# Side-chain choices in a minibinder against a response regulator receiver domain

The target, a response regulator receiver domain protein from Bacteroidales: MKQIAGIDTNRLKLLLVDDIPLNLILLDKMLKPYEFQIVKTNNGREALEQIQAVQDTPEAFDLAIVDIMMPEIDGYQVLEYVRRGCPDGQFNITPKTKEEFPVIILSGMNFSDDVAKGMSLGANQFLTKPVVMERLYAAVDEELEKKIRAVGASFAK

The starting design, a 91-residue minibinder: MENWSEEEREYRRRRRKKFLKLFSNPGIDWNADKKLKAAGEIPVRIMAQESSERRDELMDEFIDSEELEEEFREVAEKHPEFRKNFEEYMR

This is the structural model for those sequences.
């Protein structure tokens, strides 16, 4: 069983957010060696609803991988709500730090200014497509290790 | 896997070749919409892997995926040029 910071990875819960189902399938298959508990969502609203539903329970997500380009609620807005909450009350999101809920952003284009924007909004890492397994694994390993060492896995709360 | 018969290994090699043929029609405009573009990126992501073993493993995961088949069926419904490839693949 694969482990990160001494925790079996099949006990860790990931949220994947992309409005193209094929992209979610690709990520799911690439991540198969970890056997994560994966929830796939097709838009920002669904992602925020899933986060809200479990946010202060042992079922809370340990990491999210979020595509930027989505209609209506895009990846930047998801990230902003995760970091700062939703002031207009549309969602009841408890703000989480980069250590509490790491967020990896995926982008399909050359977004040098968009990388800076994502990082300033509180993204943990920014990966460009096409996603290579080894780059994805390194990012996921790093961010989950930091989370677990700083605040623990969600199931252990 | 290491105990697969030669017959089983040959079956897998044929399935992988057939899978890649889904993407081999130069007449397909892979940028026609987001779903077709995403489908066209699958072989790019497979070939980006560091070893033939990783490429084969990922292809086998896709070949065995009912979820992927359903997504391809949806793409085929909208895009006649992909539909031809998909129908050949499913035969």
């Amino acid at each position: 069983m694969k482990q990160i910071a001494g925790i079996d990875t099949n006990r860790l819960k990931l949220l994947l957010v992309d409005d193209i189902p094929l992209n979610l399938i690709l990520l799911d298959k690439m991540l198969k060696p970890y056997e994560f508990q994966i929830v796939k969502t097709n838009n920002g609203r669904e992602a925020l609803e899933q986060i809200q539903a479990v946010q202060d329970t042992p079922e809370a997500f340990d990491l999210a991988i979020v595509d930027i380009m989505m209609p209506e609620i895009d990846g930047y807005q998801v990230l902003e709500y995760v970091r700062r909450g939703c002031p207009d009350g549309q969602f009841n999101i408890t703000p989480k730090t980069k250590e509490e809920f790491p967020v990896i952003i995926l982008s399909g284009m050359n977004f040098s200014d968009d990388v800076a924007k994502g990082m300033s909004l509180g993204a943990n890492q920014f990966l460009t497509k096409p996603v290579v397994m080894e780059r994805l694994y390194a990012a996921v390993d790093e961010e989950l290790e930091k989370k677990i060492r700083a605040v623990g896995a969600s199931f252990a709360k | 896997m290491e105990n697969w018969s030669e017959e089983e290994r040959e079956y897998r090699r044929r399935r992988r070749k057939k899978f890649l043929k889904l993407f081999s029609n130069p007449g397909i405009d892979w940028n026609a919409d987001k779903k077709l573009k995403a489908a066209g990126e699958i072989p790019v992501r497979i070939m980006a892997q560091e070893s033939s073993e990783r490429r084969d493993e990922l292809m086998d995961e896709f070949i065995d995926s009912e979820e992927l088949e359903e997504e391809f069926r949806e793409v085929a419904e909208k895009h006649p040029e992909f539909r031809k490839n998909f129908e050949e693949y499913m035969r």

The target site includes a run of nonpolar residues (Ile20, Pro21, Leu22, Ile25 and Leu26) and a second nonpolar stretch from Pro130 to Met133. Around them lie the target's charged Asp19, Asp28, Lys29, Lys32, Lys40 and Glu134. The binder meets this surface with helices 2, 3 and 4 and the loop after helix 2. All structures and binding effects described here come from computation, not measurement.

## Helix 2, its adjoining loop and helix 4

Problem: Is predicted binding up, down or flat after Ala48Leu?

Solution: Down, by a wide margin. In the starting design, Ala48 on binder helix 2 only grazes the target's Val132. With leucine there, no reliable bound arrangement emerges, possibly because the gap is too narrow for a larger side chain.

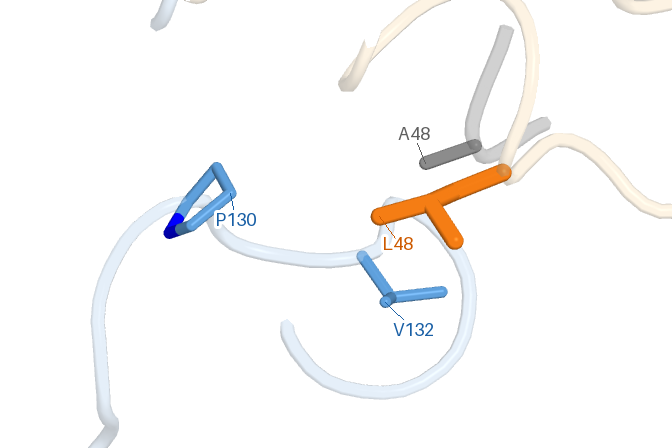
Ala48Leu beside target Pro130 and Val132, with the old side chain in gray, the new one in orange and the target's residues in blue. Throughout, dashed lines are the polar contacts of just the one model drawn; the text goes by what most predictions agree on, which may be fewer bonds.

Problem: Should Glu41Lys go into an affinity-maturation round?

Solution: No; it is predicted to undermine binding. Glu41 on binder helix 2 makes only marginal contact with the target's Asn23, and the lysine variant cannot be placed with confidence. The charge reversal may matter, but so faint a contact does not explain the loss.

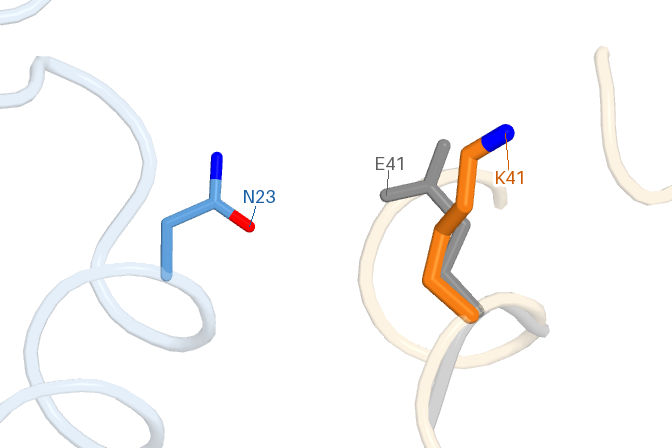
Glu41Lys near target Asn23, with the variant laid onto the earlier design's pose.

Problem: Could Glu67Asp cost the binder some of its grip on the target?

Solution: Yes, the modelled grip loosens greatly. Glu67 on binder helix 4 lies against the target's Ile25 and forms a salt bridge with its Lys40, despite the like charge of target Asp28 nearby. The variant's placement is uncertain. Aspartate keeps the charge but is one carbon shorter, which suggests that reach matters here.

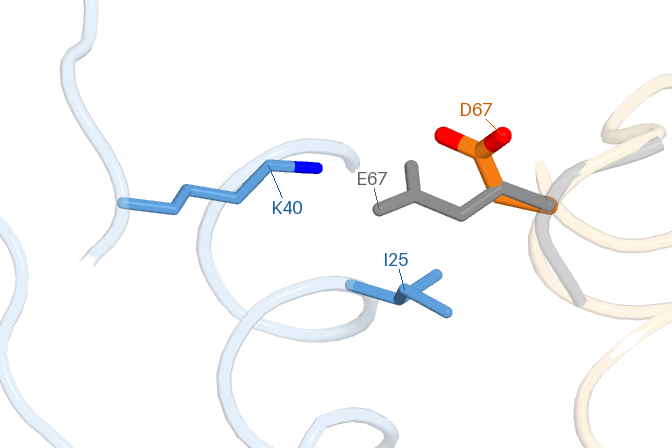
Glu67Asp with target Ile25 and Lys40.

Problem: Up, down or flat: how does the Ala38Ser variant affect computed binding?

Solution: Sharply down. Ala38 on binder helix 2 rests its methyl group on the target's Leu22, whereas the serine variant has no dependable pose. A hydroxyl group is probably costly to bury against this nonpolar surface.

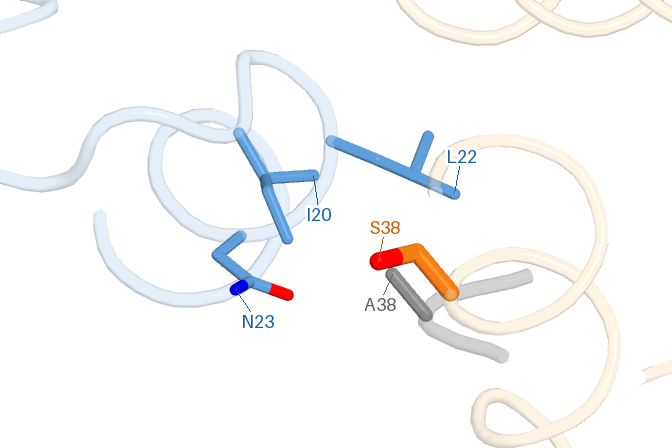
Ala38Ser among target Ile20, Leu22 and Asn23.

Problem: After Glu50Asp, is binding expected to be up, down or flat?

Solution: Down. Glu50, in the binder's loop, touches the target's Glu134 even though both are negative. The model does not settle on a complex for the variant. The shorter aspartate may give up packing while keeping the unfavorable charge.

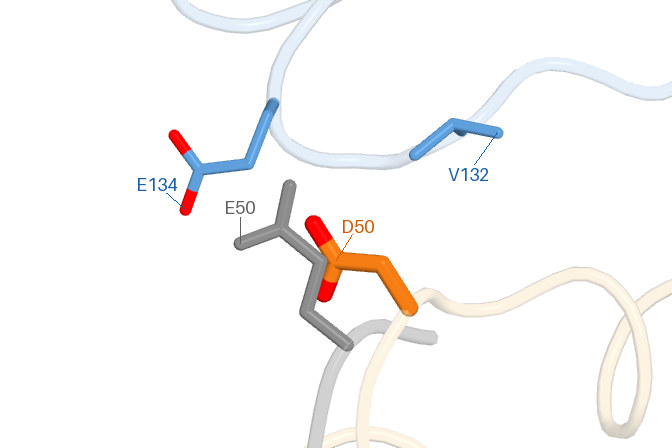
Glu50Asp next to target Val132 and Glu134.

Problem: Does Gln49Phe belong in an affinity-maturation round?

Solution: It is optional; predicted binding is about the same. Either side chain at this binder loop position leans on the target's Met133. Elsewhere, binder Glu41 reaches target Pro130, and binder Arg45 gains a hydrogen bond to the backbone of target Val131, but binder Glu61 loses its salt bridge to target Lys32. These and other shifts may cancel out. Glutamine stays.

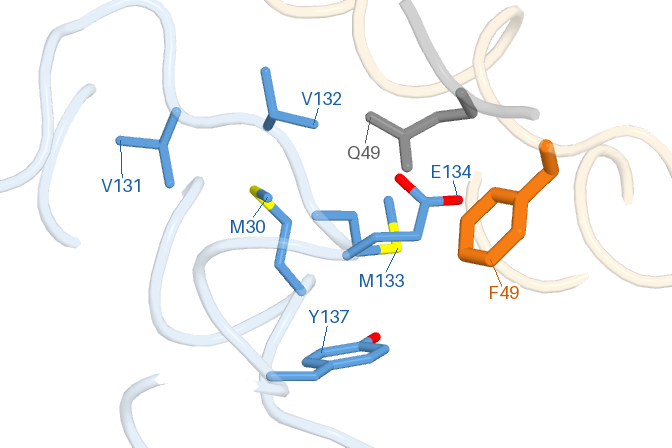
Gln49Phe with target Met30, Val131, Val132, Met133, Glu134 and Tyr137.

Problem: Could Ala48Phe cost the binder some of its hold?

Solution: Yes, the predicted hold is far weaker. The light touch of binder Ala48 on target Val132 gives way to a complex too uncertain to interpret. Leucine and phenylalanine both fare badly at this helix 2 position, which points to a lack of room.

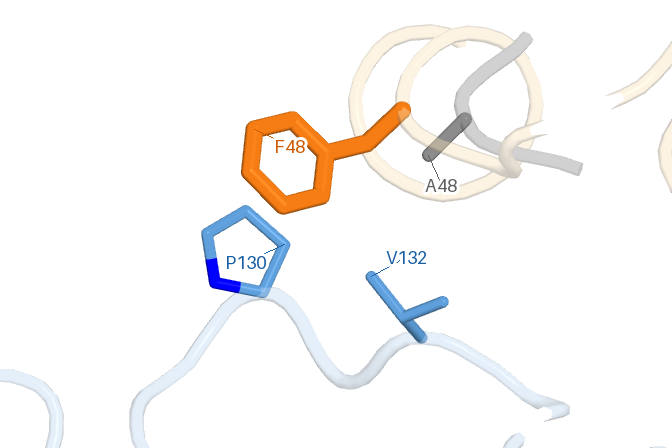
Ala48Phe beside target Pro130 and Val132.

Problem: Answer with up, down or flat: what does Glu67Asn do to modelled binding?

Solution: Down, and steeply. Asparagine on binder helix 4 lacks both the length that brings glutamate to target Ile25 and the charge that pairs with target Lys40, and no trustworthy pose results. Since aspartate also does poorly, the shorter reach is a plausible shared cause. The starting design is still the best design so far.

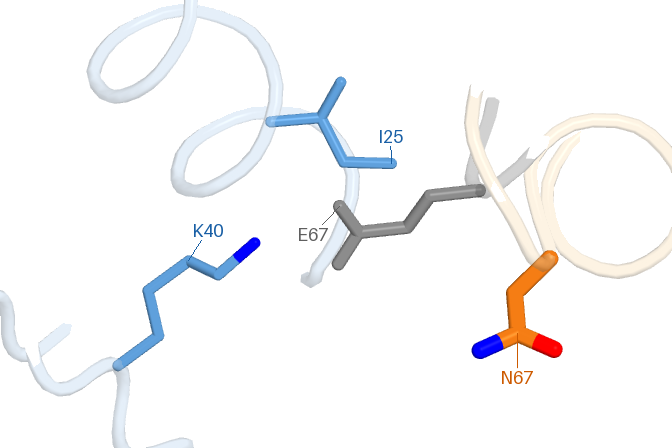
Glu67Asn with target Ile25 and Lys40.

## Helices 3 and 4, along target Leu22 to Lys32

Problem: Up, down or flat: predicted binding after Phe62Leu?

Solution: Up, by a wide margin. On binder helix 3, leucine sits against target Leu26 and Lys29, just as phenylalanine does. The differences lie elsewhere: binder Arg45 gains a hydrogen bond to target Asn23, binder Gln49 gains one to the backbone of target Val131, and binder Arg54 meets target Glu134. Binder Arg45 also escapes the like charge of target Lys129, while binder Leu58 loses touch with target Lys29. The smaller nonpolar side chain may let the whole binder seat better. This variant becomes the best design so far.

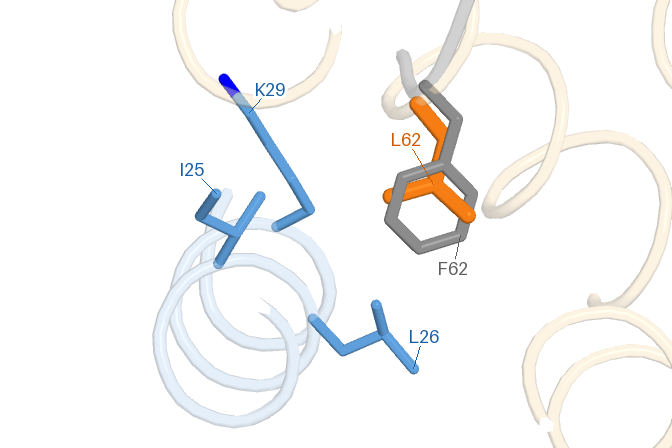
Phe62Leu against target Ile25, Leu26 and Lys29.

Problem: Should Glu61Arg join Phe62Leu for affinity maturation?

Solution: No; it is expected to weaken binding. Glu61 on binder helix 3 lies along target Lys29 and Lys32 and forms a salt bridge with the latter. Arginine still touches both, reaches target Pro33 and hydrogen-bonds to the backbone of target Lys29 and Met30, but the salt bridge is gone. The added contacts apparently cannot make up for placing a positive charge beside lysines.

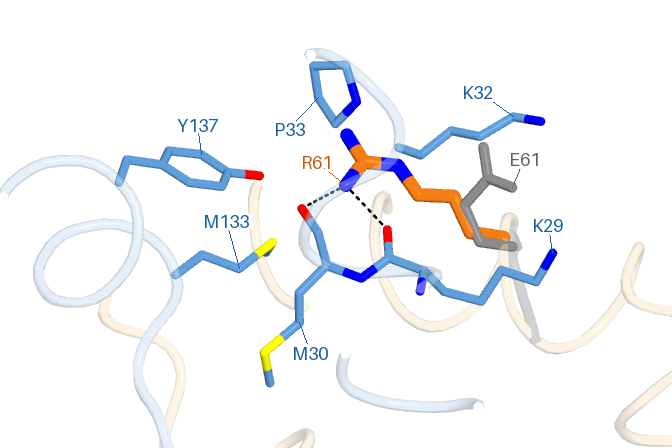
Glu61Arg with target Lys29, Met30, Lys32 and Pro33.

Problem: Could Phe72Leu cost the binder some of its grip?

Solution: No, the computed grip stays much as before. In the best design so far, Phe72 on binder helix 4 only skims target Leu22, and leucine does likewise. Binder Leu58 loses contact with target Met133 at no evident cost. The aromatic ring seems dispensable, but the change brings no gain and is not kept.

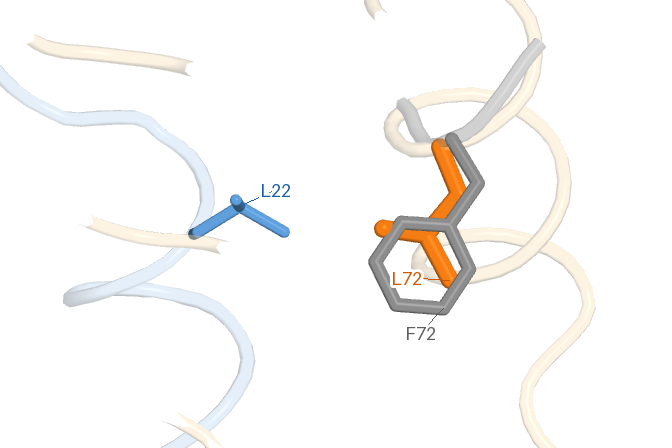
Phe72Leu near target Leu22.

Problem: Up, down or flat: how does the Leu62Ala variant affect predicted binding?

Solution: Far down. Leu62 on binder helix 3 reaches target Leu26 and Lys29, whereas alanine makes no lasting contact with the target. Taken with the phenylalanine result, this suggests that the position needs enough bulk to bridge the gap, and that leucine fits it better than a broad ring.

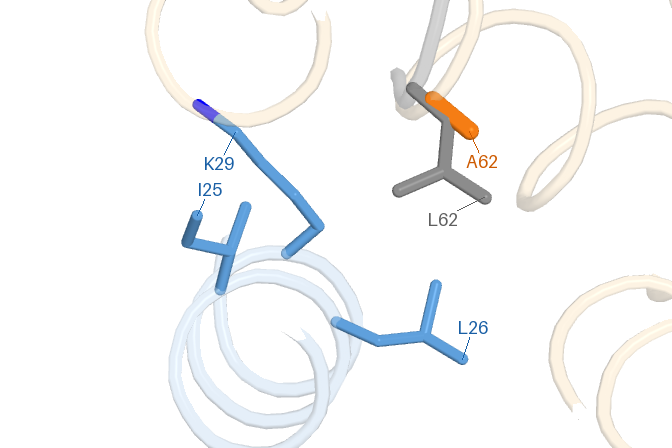
Leu62Ala with target Ile25, Leu26 and Lys29.

## Helices 2 and 3, along target Ile20 to Lys32

Problem: Is modelled binding up, down or flat after Arg45Thr?

Solution: Up. Arg45 on binder helix 2 hydrogen-bonds to target Asn23 and touches target Leu26, and threonine keeps only the Leu26 contact. Around it, binder Val44, Leu58 and Phe72 gain contacts with target Pro130, Leu26 and Leu22 respectively, while binder Ile42 leaves target Leu26. A compact, uncharged side chain may let these nonpolar surfaces close up, outweighing the lost hydrogen bond. Phe62Leu + Arg45Thr is now the best design so far.

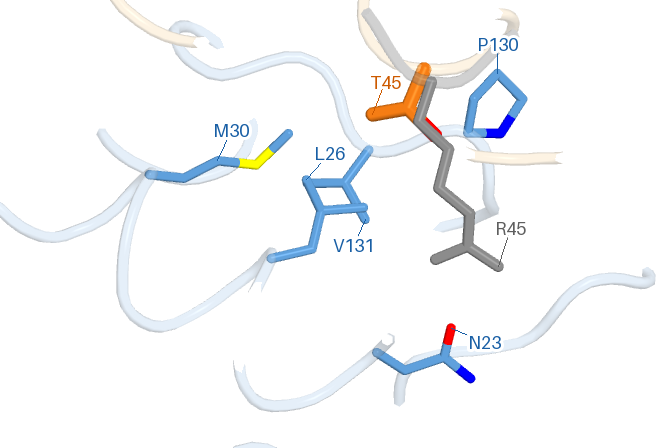
Arg45Thr among target Asn23, Leu26, Met30, Pro130 and Val131.

Problem: Should Glu61Asp go into an affinity-maturation round?

Solution: It is optional; computed binding seems unaffected. Aspartate on binder helix 3 preserves glutamate's contacts with target Lys29 and Lys32, including the salt bridge to Lys32. Set beside the arginine result, this implies that charge matters more than length here. Glutamate stays.

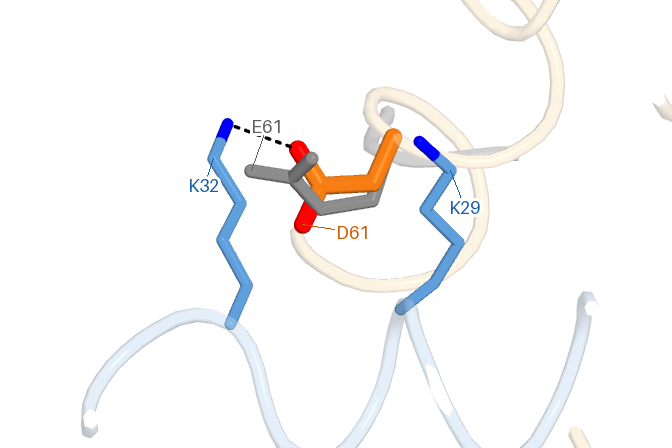
Glu61Asp beside target Lys29 and Lys32.

Problem: Could Ala38Leu cost the binder some of its hold on the target?

Solution: Yes, the predicted hold loosens greatly. Ala38 on binder helix 2 nestles against target Leu22, but leucine meets target Ile20 instead. Binder Val44 loses target Pro130, and binder Leu58 loses target Leu26 and Met133, as though the extra bulk props the interface open. Given the serine result too, this position appears to need a side chain that is both small and nonpolar.

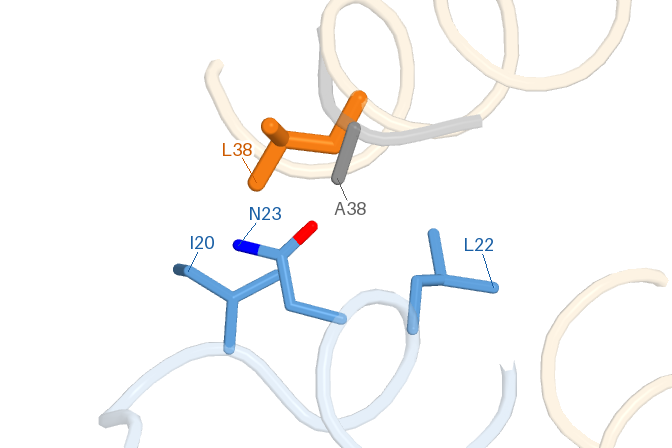
Ala38Leu among target Ile20, Leu22 and Asn23.

## The whole interface

The best design overall carries Phe62Leu + Arg45Thr. It is predicted to bind far better than the starting design, and its interface is modelled with confidence.

Its sequence: MENWSEEEREYRRRRRKKFLKLFSNPGIDWNADKKLKAAGEIPVTIMAQESSERRDELMDELIDSEELEEEFREVAEKHPEFRKNFEEYMR

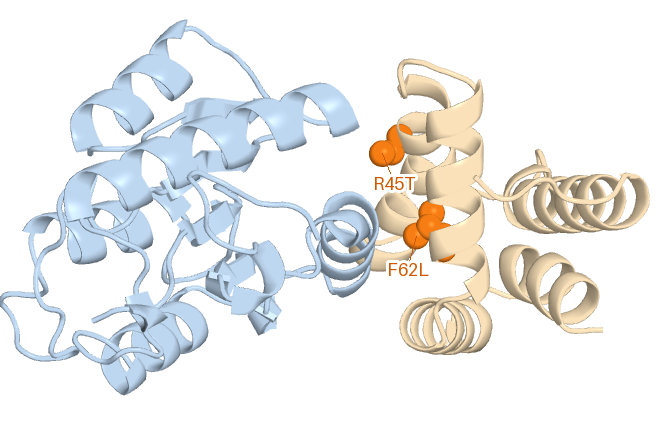
The final complex, with the target in pale blue, the binder in pale orange and the side chains that differ from the start as orange spheres.

The predictions favor a close nonpolar fit around the target's Leu22, Leu26 and Pro130. On the binder, that means leucine at position 62 over phenylalanine or alanine, compact threonine at 45 over arginine, and alanine at 38 and 48. Binder Val44, Leu58 and Leu68 extend this packing in the model, though no variant tests them.

Among the charged positions, the predictions favor a full-length glutamate at binder position 67 to reach target Ile25 and Lys40, and either acidic residue at binder position 61 to pair with target Lys32. Binder Lys34 and Arg54 add untested salt bridges to target Asp19 and Glu134. Binder positions 49 and 72 are more forgiving, accepting phenylalanine and leucine respectively.

On the binder, the predictions argue against bulk at 38 or 48, a hydroxyl at 38, a tiny side chain at 62, a shorter one at 50 or 67, and a positive charge at 41 or 61.